The target is a DUF4359 domain-containing protein from Prevotella intermedia: MGTKMKILLRLLFLFIPFTLQAQSDWVKEAKGVALCECIKQMNMLADSTTVIIKDYSISYFIQMTDLPPQLTMEVVAYVKEHYKDYISIPQEIGGNMIGLSCWEFYHSKALDDNIRKIVSRYKPVRISKGRTNKRQKHK

The starting design is a 64-residue minibinder: MSEIVKEVEKAIKFADNPIEALRYLQWFLKNKGDEMSDEDLEYLLKIRKKLAEEADKKERETIQ

Computed backbone of the complex, before any changes:
């Protein structure tokens, strides 16, 4: 008798985490986009003598994400506006500190707050996947 | 041109290279393909083939 109730309660708890996990995954992925874009922007600031090839990290990282392109574009725009606050150049030895600078950017509270705002405006499409497909061609 | 195709083309234009453009296009095909007309789908699949060829070429153009 209580077995059916216990199974039902466990199923309800399993459904609750799905929504939170999907949002958490997108925050993590969006921060990864931000890190890769920071590295790209800082490499672009280096003159041609210090950057022999273009950094393609963001191009391949976005393939590992499930982010809507519009969300990715918002993250890139935020990074382009704010990455310069984290520029740090070693004074005596030359070169750059792109890795450390972008690590500080990645862990910043400002980035975390803004990424969470951006992600919160996007609803996971998986909830409505396929089942709304009627092939109704109004256009 | 449908609104979905317009959104796809906006994302392709935003991309810095064909690798990024291909990823954005593939997201729309996967997640909104059911909202596309057969004509729009055929058009975008031709673009996908072109972008995939350009992306393969770009990947081979590493360090000279």
């Amino acid at each position: 008798m209580g077995t059916k109730m216990k199974i039902l309660l466990r199923l309800l708890f399993l459904f609750i985490p799905f929504t939170l996990q999907a949002q958490s995954d997108w925050v993590k992925e969006a921060k990864g986009v931000a890190l890769c874009e920071c590295i790209k922007q800082m490499n672009m600031l280096a003159d041609s003598t210090t950057v022999i090839i273009k950094d393609y990290s963001i191009s391949y990282f976005i393939q590992m994400t499930d982010l809507p392109p519009q969300l990715t574009m918002e993250v890139v725009a935020y990074v382009k506006e704010h990455y310069k606050d984290y520029i740090s150049i070693p004074q005596e030895i030359g070169g750059n500190m792109i890795g450390l600078s972008c690590w500080e950017f990645y862990h910043s509270k400002a980035l975390d707050d803004n990424i969470r705002k951006i992600v919160s405006r996007y609803k996971p499409v998986r909830i409505s996947k396929g089942r709304t497909n009627k092939r109704q061609k109004h256009k | 041109m449908s609104e979905i195709v317009k959104e796809v083309e906006k994302a392709i234009k935003f991309a810095d290279n064909p690798i990024e453009a291909l990823r954005y296009l593939q997201w729309f095909l996967k997640n909104k393909g059911d909202e596309m007309s057969d004509e729009d789908l055929e058009y975008l699949l031709k673009i996908r083939k072109k972008l995939a060829e350009e992306a393969d070429k770009k990947e081979r153009e590493t360090i000279q």

The site is largely helical. Target residues Ile62, Pro69, Met73 and Val76 offer nonpolar surface, accompanied by polar groups from Lys40, Ser59, Gln63 and the loop backbone around Thr65. All structures and outcomes described here are model predictions rather than experimental measurements. Each substitution is made in the binder, on the best design so far, called the baseline.

## Mutant 1: Phe14Tyr

Changing phenylalanine 14 to tyrosine alters a helix 1 ring that rests on target Met73 and Val76. Predicted affinity decreases. No reliable pose emerges, but the added hydroxyl may suit this nonpolar patch poorly.

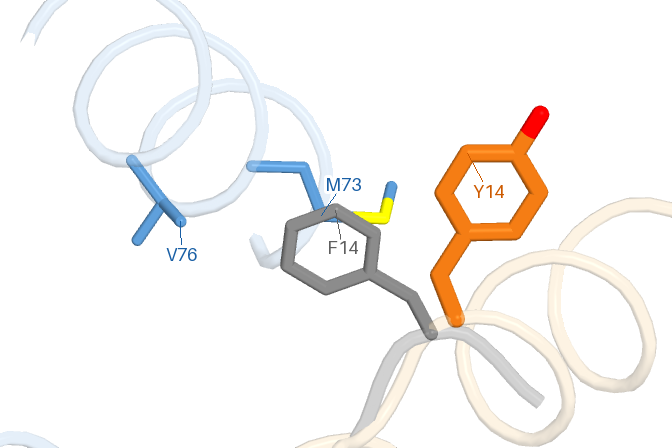
Phenylalanine 14 (gray) to tyrosine (orange), with target Met73 and Val76 (blue). Only one of the repeated predictions is pictured each time, with dashes for its possible hydrogen bonds; the text follows the consensus of the predictions, so the two can differ.

## Mutant 2: Phe14Ile

Phenylalanine 14 to isoleucine replaces the same ring with a branched side chain. The mutant ranks far worse and cannot be placed with confidence. Isoleucine probably lacks the reach to cover both target residues.

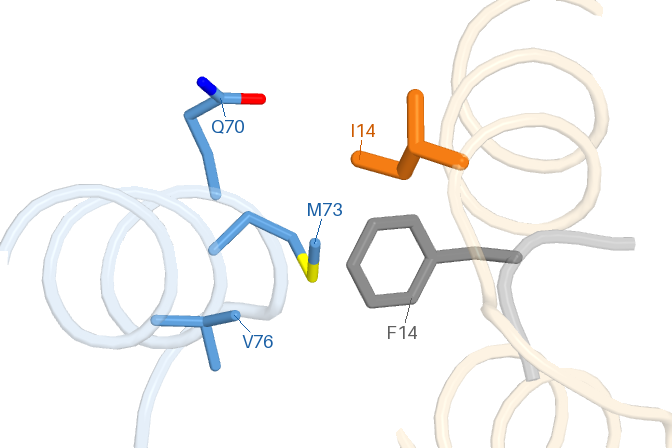
Phenylalanine 14 to isoleucine, with target Gln70, Met73 and Val76.

## Mutant 3: Phe14Val

Phenylalanine 14 to valine puts a smaller group opposite target Met73 and Val76. Predicted affinity decreases sharply. The pose is uncertain, though lost nonpolar coverage is a plausible cause.

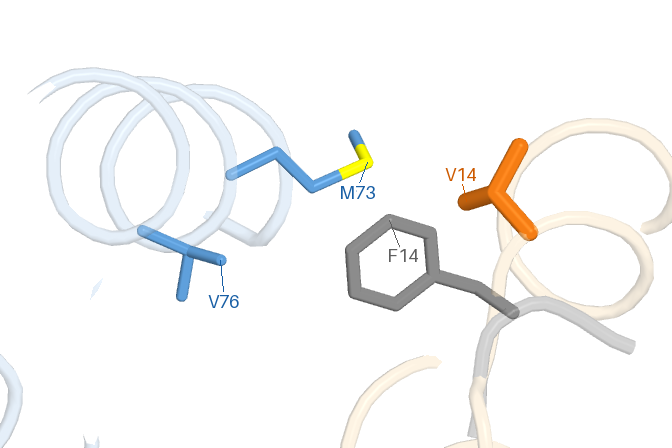
Phenylalanine 14 to valine, beside target Met73 and Val76.

## Mutant 4: Phe14Met

Phenylalanine 14 to methionine offers that patch a long, flexible side chain. It underperforms in silico, without a dependable pose. Hydrophobicity alone apparently cannot replace the flat ring.

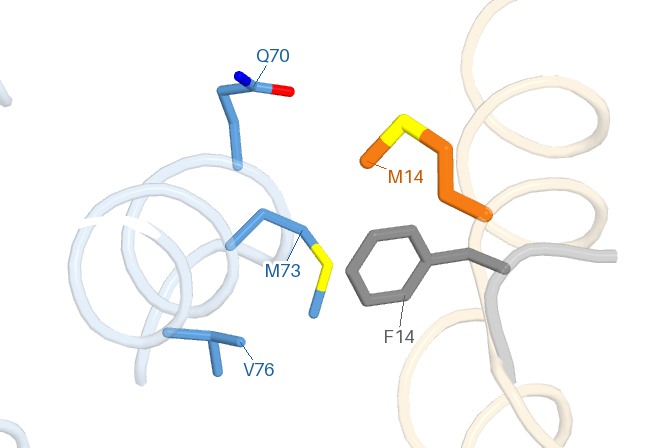
Phenylalanine 14 to methionine, with target Gln70, Met73 and Val76.

## Mutant 5: Phe28Val

In helix 2, phenylalanine 28 to valine removes a ring lying against target Pro69. This is expected to reduce affinity greatly. The binder's placement is unresolved, but valine may be too short to meet the proline.

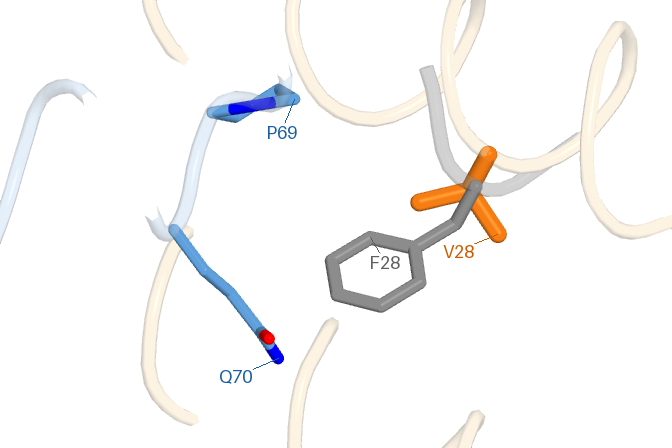
Phenylalanine 28 to valine, with target Pro69 and Gln70.

## Mutant 6: Phe28Tyr

Phenylalanine 28 to tyrosine adds a hydroxyl to the ring on target Pro69. Predicted affinity increases, and this mutant becomes the baseline. Tyrosine preserves the aromatic packing against proline, a commonly favorable pairing, although that unchanged contact does not explain the gain.

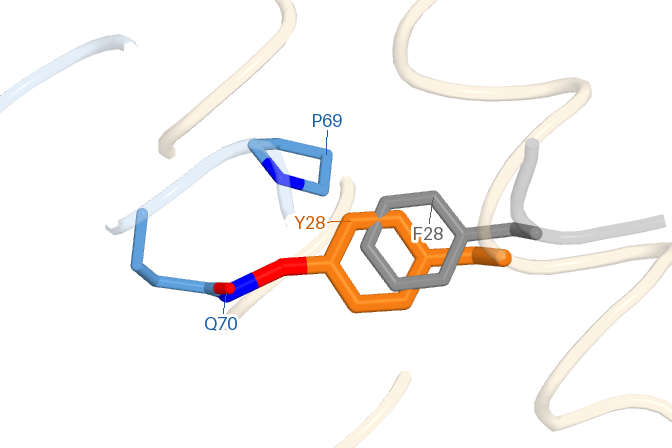
Phenylalanine 28 to tyrosine, with target Pro69 and Gln70.

## Mutant 7: Phe14Tyr

With binder Tyr28 in place, phenylalanine 14 to tyrosine again modifies the ring on target Met73 and Val76. The mutant ranks worse. Both contacts persist, suggesting that the cost lies in drawing a hydroxyl away from water.

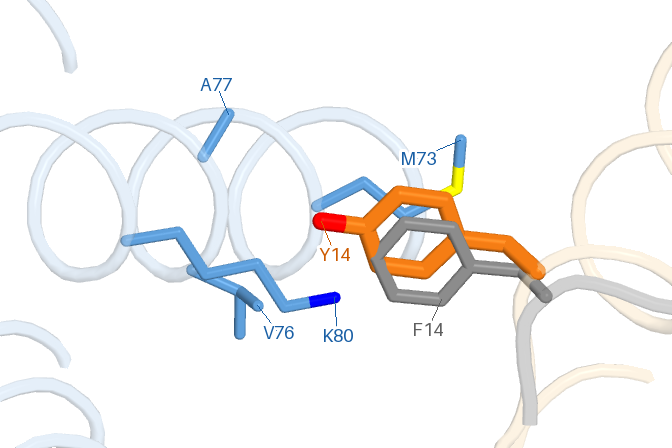
Phenylalanine 14 to tyrosine, with target Met73, Val76, Ala77 and Lys80.

## Mutant 8: Asp38Gln

Aspartate 38 to glutamine neutralizes a helix 3 residue that has no lasting contact with the target. Predicted affinity is essentially unchanged, so the baseline stands. The pose shifts, but glutamine likewise finds no stable partner.

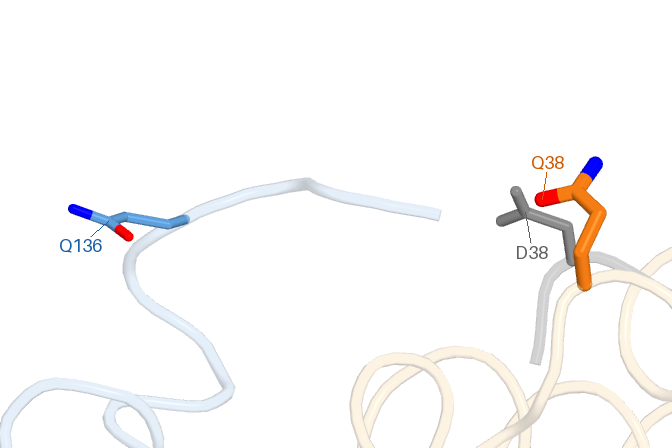
Aspartate 38 to glutamine, with target Gln136.

## Mutant 9: Phe14Gln

Phenylalanine 14 to glutamine exchanges the ring on target Met73 and Val76 for a polar amide. The substitution is predicted to diminish binding. Glutamine keeps only Met73, and binder Lys10 loses its own contact with that methionine. Reduced packing is the likely cause.

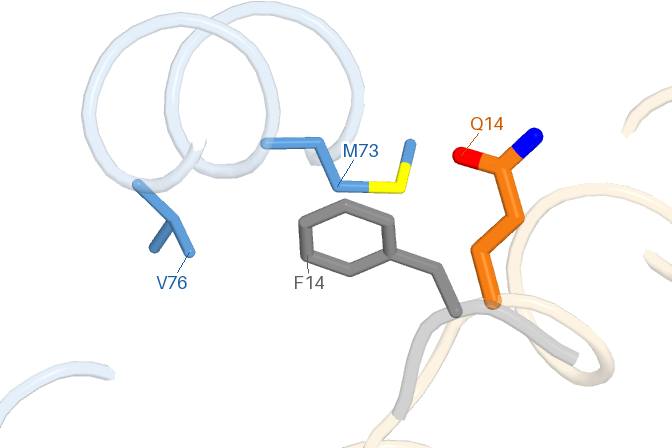
Phenylalanine 14 to glutamine, beside target Met73 and Val76.

## Mutant 10: Ala11Gln

Alanine 11 to glutamine enlarges a helix 1 residue that only grazes target Pro69 and Met73. The mutant underperforms severely in silico and yields no trustworthy pose. There may be too little room here for a long polar side chain.

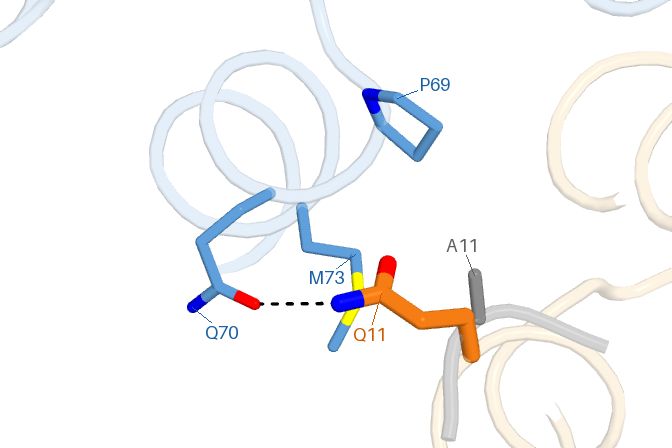
Alanine 11 to glutamine, with target Pro69, Gln70 and Met73.

## Mutant 11: Arg23Ser

Arginine 23 to serine shortens a helix 2 residue that lies against target Ile62 and Gln63 and hydrogen-bonds to the backbone of Ile62 and Thr65. The mutant ranks far better and becomes the baseline.

Serine retains that packing and also touches target Ser59, hydrogen-bonding to its backbone. The pose shifts: binder Ala11 settles on target Met73, binder Phe14 reaches target Ala77, and binder Asp16 forms a salt bridge with target Lys80. In exchange, binder Lys10 and Ile19 leave target Met73 and Tyr60, respectively, and binder Asn17 loses its hydrogen bond to target Ser59. Removing the bulky arginine plausibly lets the whole binder seat more favorably.

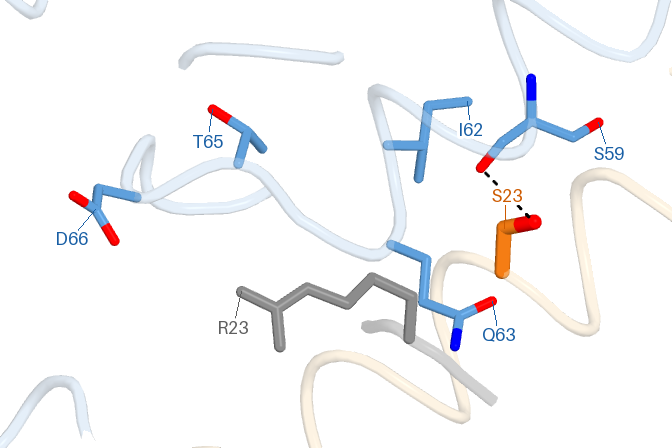
Arginine 23 to serine, with target Ser59, Ile62, Gln63, Thr65 and Asp66.

## Mutant 12: Glu20Phe

Glutamate 20 to phenylalanine replaces a helix 2 acid that forms a salt bridge with target Lys40, touches Ile58 and Ile62, and sits near the similarly charged Glu37. Predicted affinity decreases steeply. In a shifted pose, the ring meets target Lys40, Ile58 and Ser59, while binder Ser23 gains a hydrogen bond to target Ser59 and loses contact with Gln63. Losing the salt bridge probably outweighs any relief of repulsion.

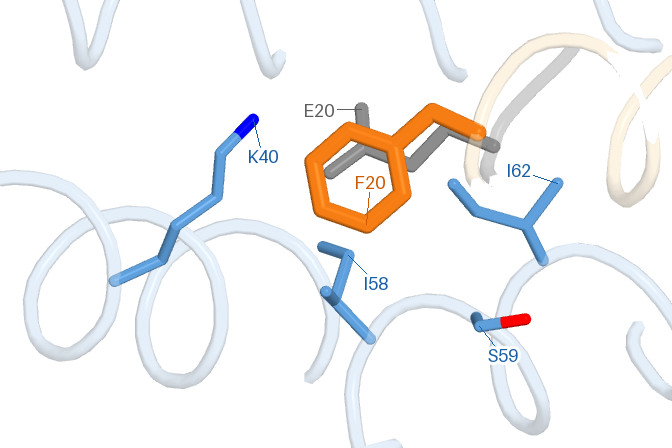
Glutamate 20 to phenylalanine, with target Lys40, Ile58, Ser59 and Ile62.

## Mutant 13: Trp27Tyr

Tryptophan 27 to tyrosine changes a helix 2 ring that covers target Pro68 and Pro69 and hydrogen-bonds to the Thr65 backbone. This is expected to reduce affinity. The binder moves, with tyrosine touching target Thr65 and Pro69 and bonding to the Leu67 backbone. The larger indole seems better able to span the adjacent prolines.

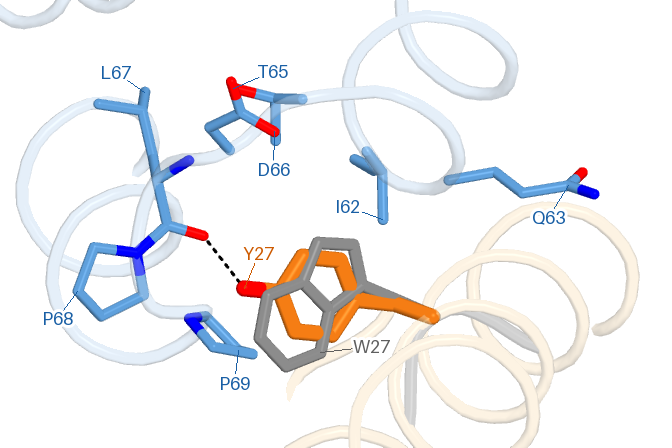
Tryptophan 27 to tyrosine, with the old binder overlaid on the new pose beside target Thr65, Leu67, Pro68 and Pro69.

## Mutant 14: Glu7Asp

Glutamate 7 to aspartate shortens a helix 1 side chain hydrogen-bonded to target Gln70. The mutant ranks about level with the baseline and is not kept. The pose shifts and aspartate only brushes Gln70, suggesting that the bond contributes little.

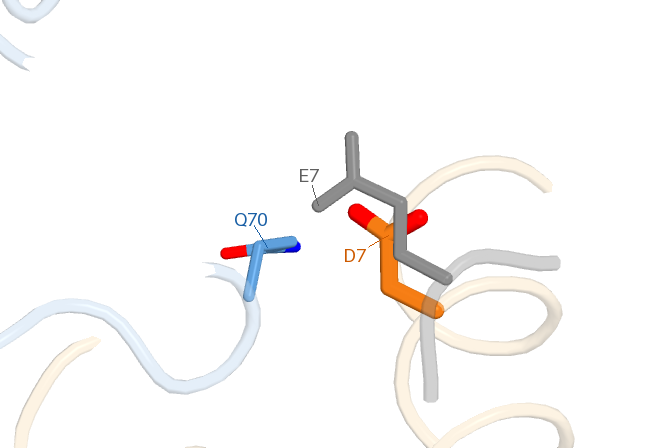
Glutamate 7 to aspartate, with target Gln70.

## Mutant 15: Glu7Gln

Glutamate 7 to glutamine removes the charge from the same partner of target Gln70. Predicted affinity holds roughly steady, and glutamate stays. The hydrogen bond survives, and the charge appears dispensable.

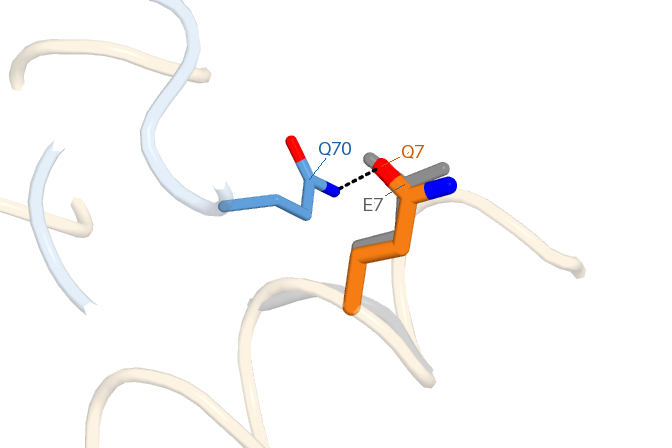
Glutamate 7 to glutamine, with target Gln70.

## Mutant 16: Tyr24Phe

Tyrosine 24 to phenylalanine strips the hydroxyl from a helix 2 ring nestled among target Ile62, Pro69, Thr72 and Met73. The mutant performs comparably in silico, leaving the baseline in place. These contacts all survive a change in pose, so the ring probably matters more than its hydroxyl.

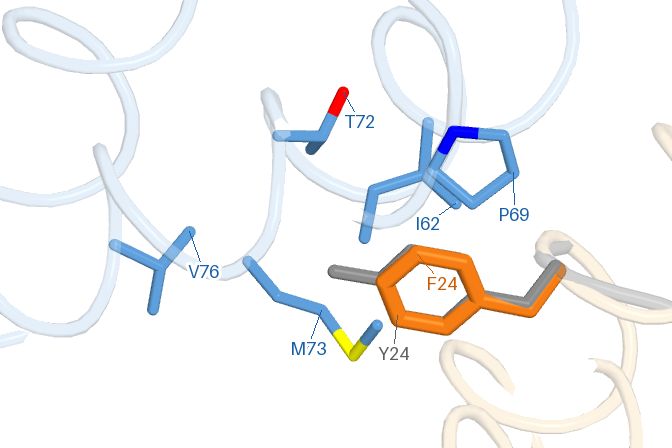
Tyrosine 24 to phenylalanine, with target Ile62, Pro69, Thr72, Met73 and Val76.

## Mutant 17: Phe14Ile

Phenylalanine 14 to isoleucine now replaces a ring spanning target Met73, Val76 and Ala77. The mutant ranks worse and is set aside. In the altered pose isoleucine touches only Met73, consistent with insufficient reach.

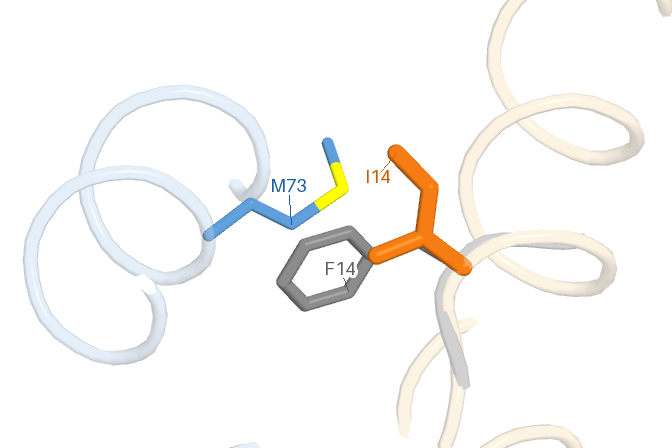
Phenylalanine 14 to isoleucine, with the old binder overlaid on the new pose beside target Met73.

## The best design and what the target favors

The best design carries phenylalanine 28 to tyrosine and arginine 23 to serine: MSEIVKEVEKAIKFADNPIEALSYLQWYLKNKGDEMSDEDLEYLLKIRKKLAEEADKKERETIQ

It ranks far better than the start, and its interface is predicted with confidence. In this model, binder Tyr28 also hydrogen-bonds to target Gln70, and binder Asp34 forms a salt bridge with target Arg131.

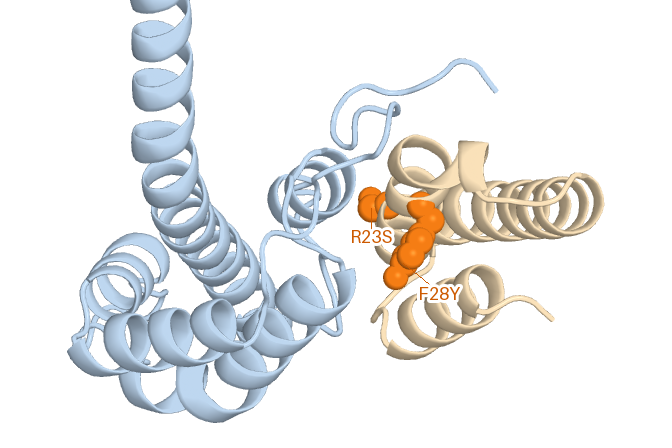
The final complex, with the target pale blue, the binder pale orange and the substituted Ser23 and Tyr28 side chains as orange spheres.

The predictions favor a binder that lays aromatic rings across the target's nonpolar surface. At binder position 14, phenylalanine covers target Met73, Val76 and Ala77 and outranks every replacement tried. Around target Pro69, the preferred binder residues are tryptophan at 27, tyrosine at 28, and either tyrosine or phenylalanine at 24.

Beside these rings, the models favor small binder side chains, alanine at 11 and serine at 23, along with glutamate at 20 to pair with target Lys40. Binder Asp16 bridges target Lys40 and Lys80, although no mutant tests it, and binder positions 7 and 38 tolerate the substitutions tried. The predictions argue against shrinking the rings at 14, 27 or 28, adding polarity at 14, placing long side chains at 11 or 23, and trading the acid at 20 for a hydrophobic ring.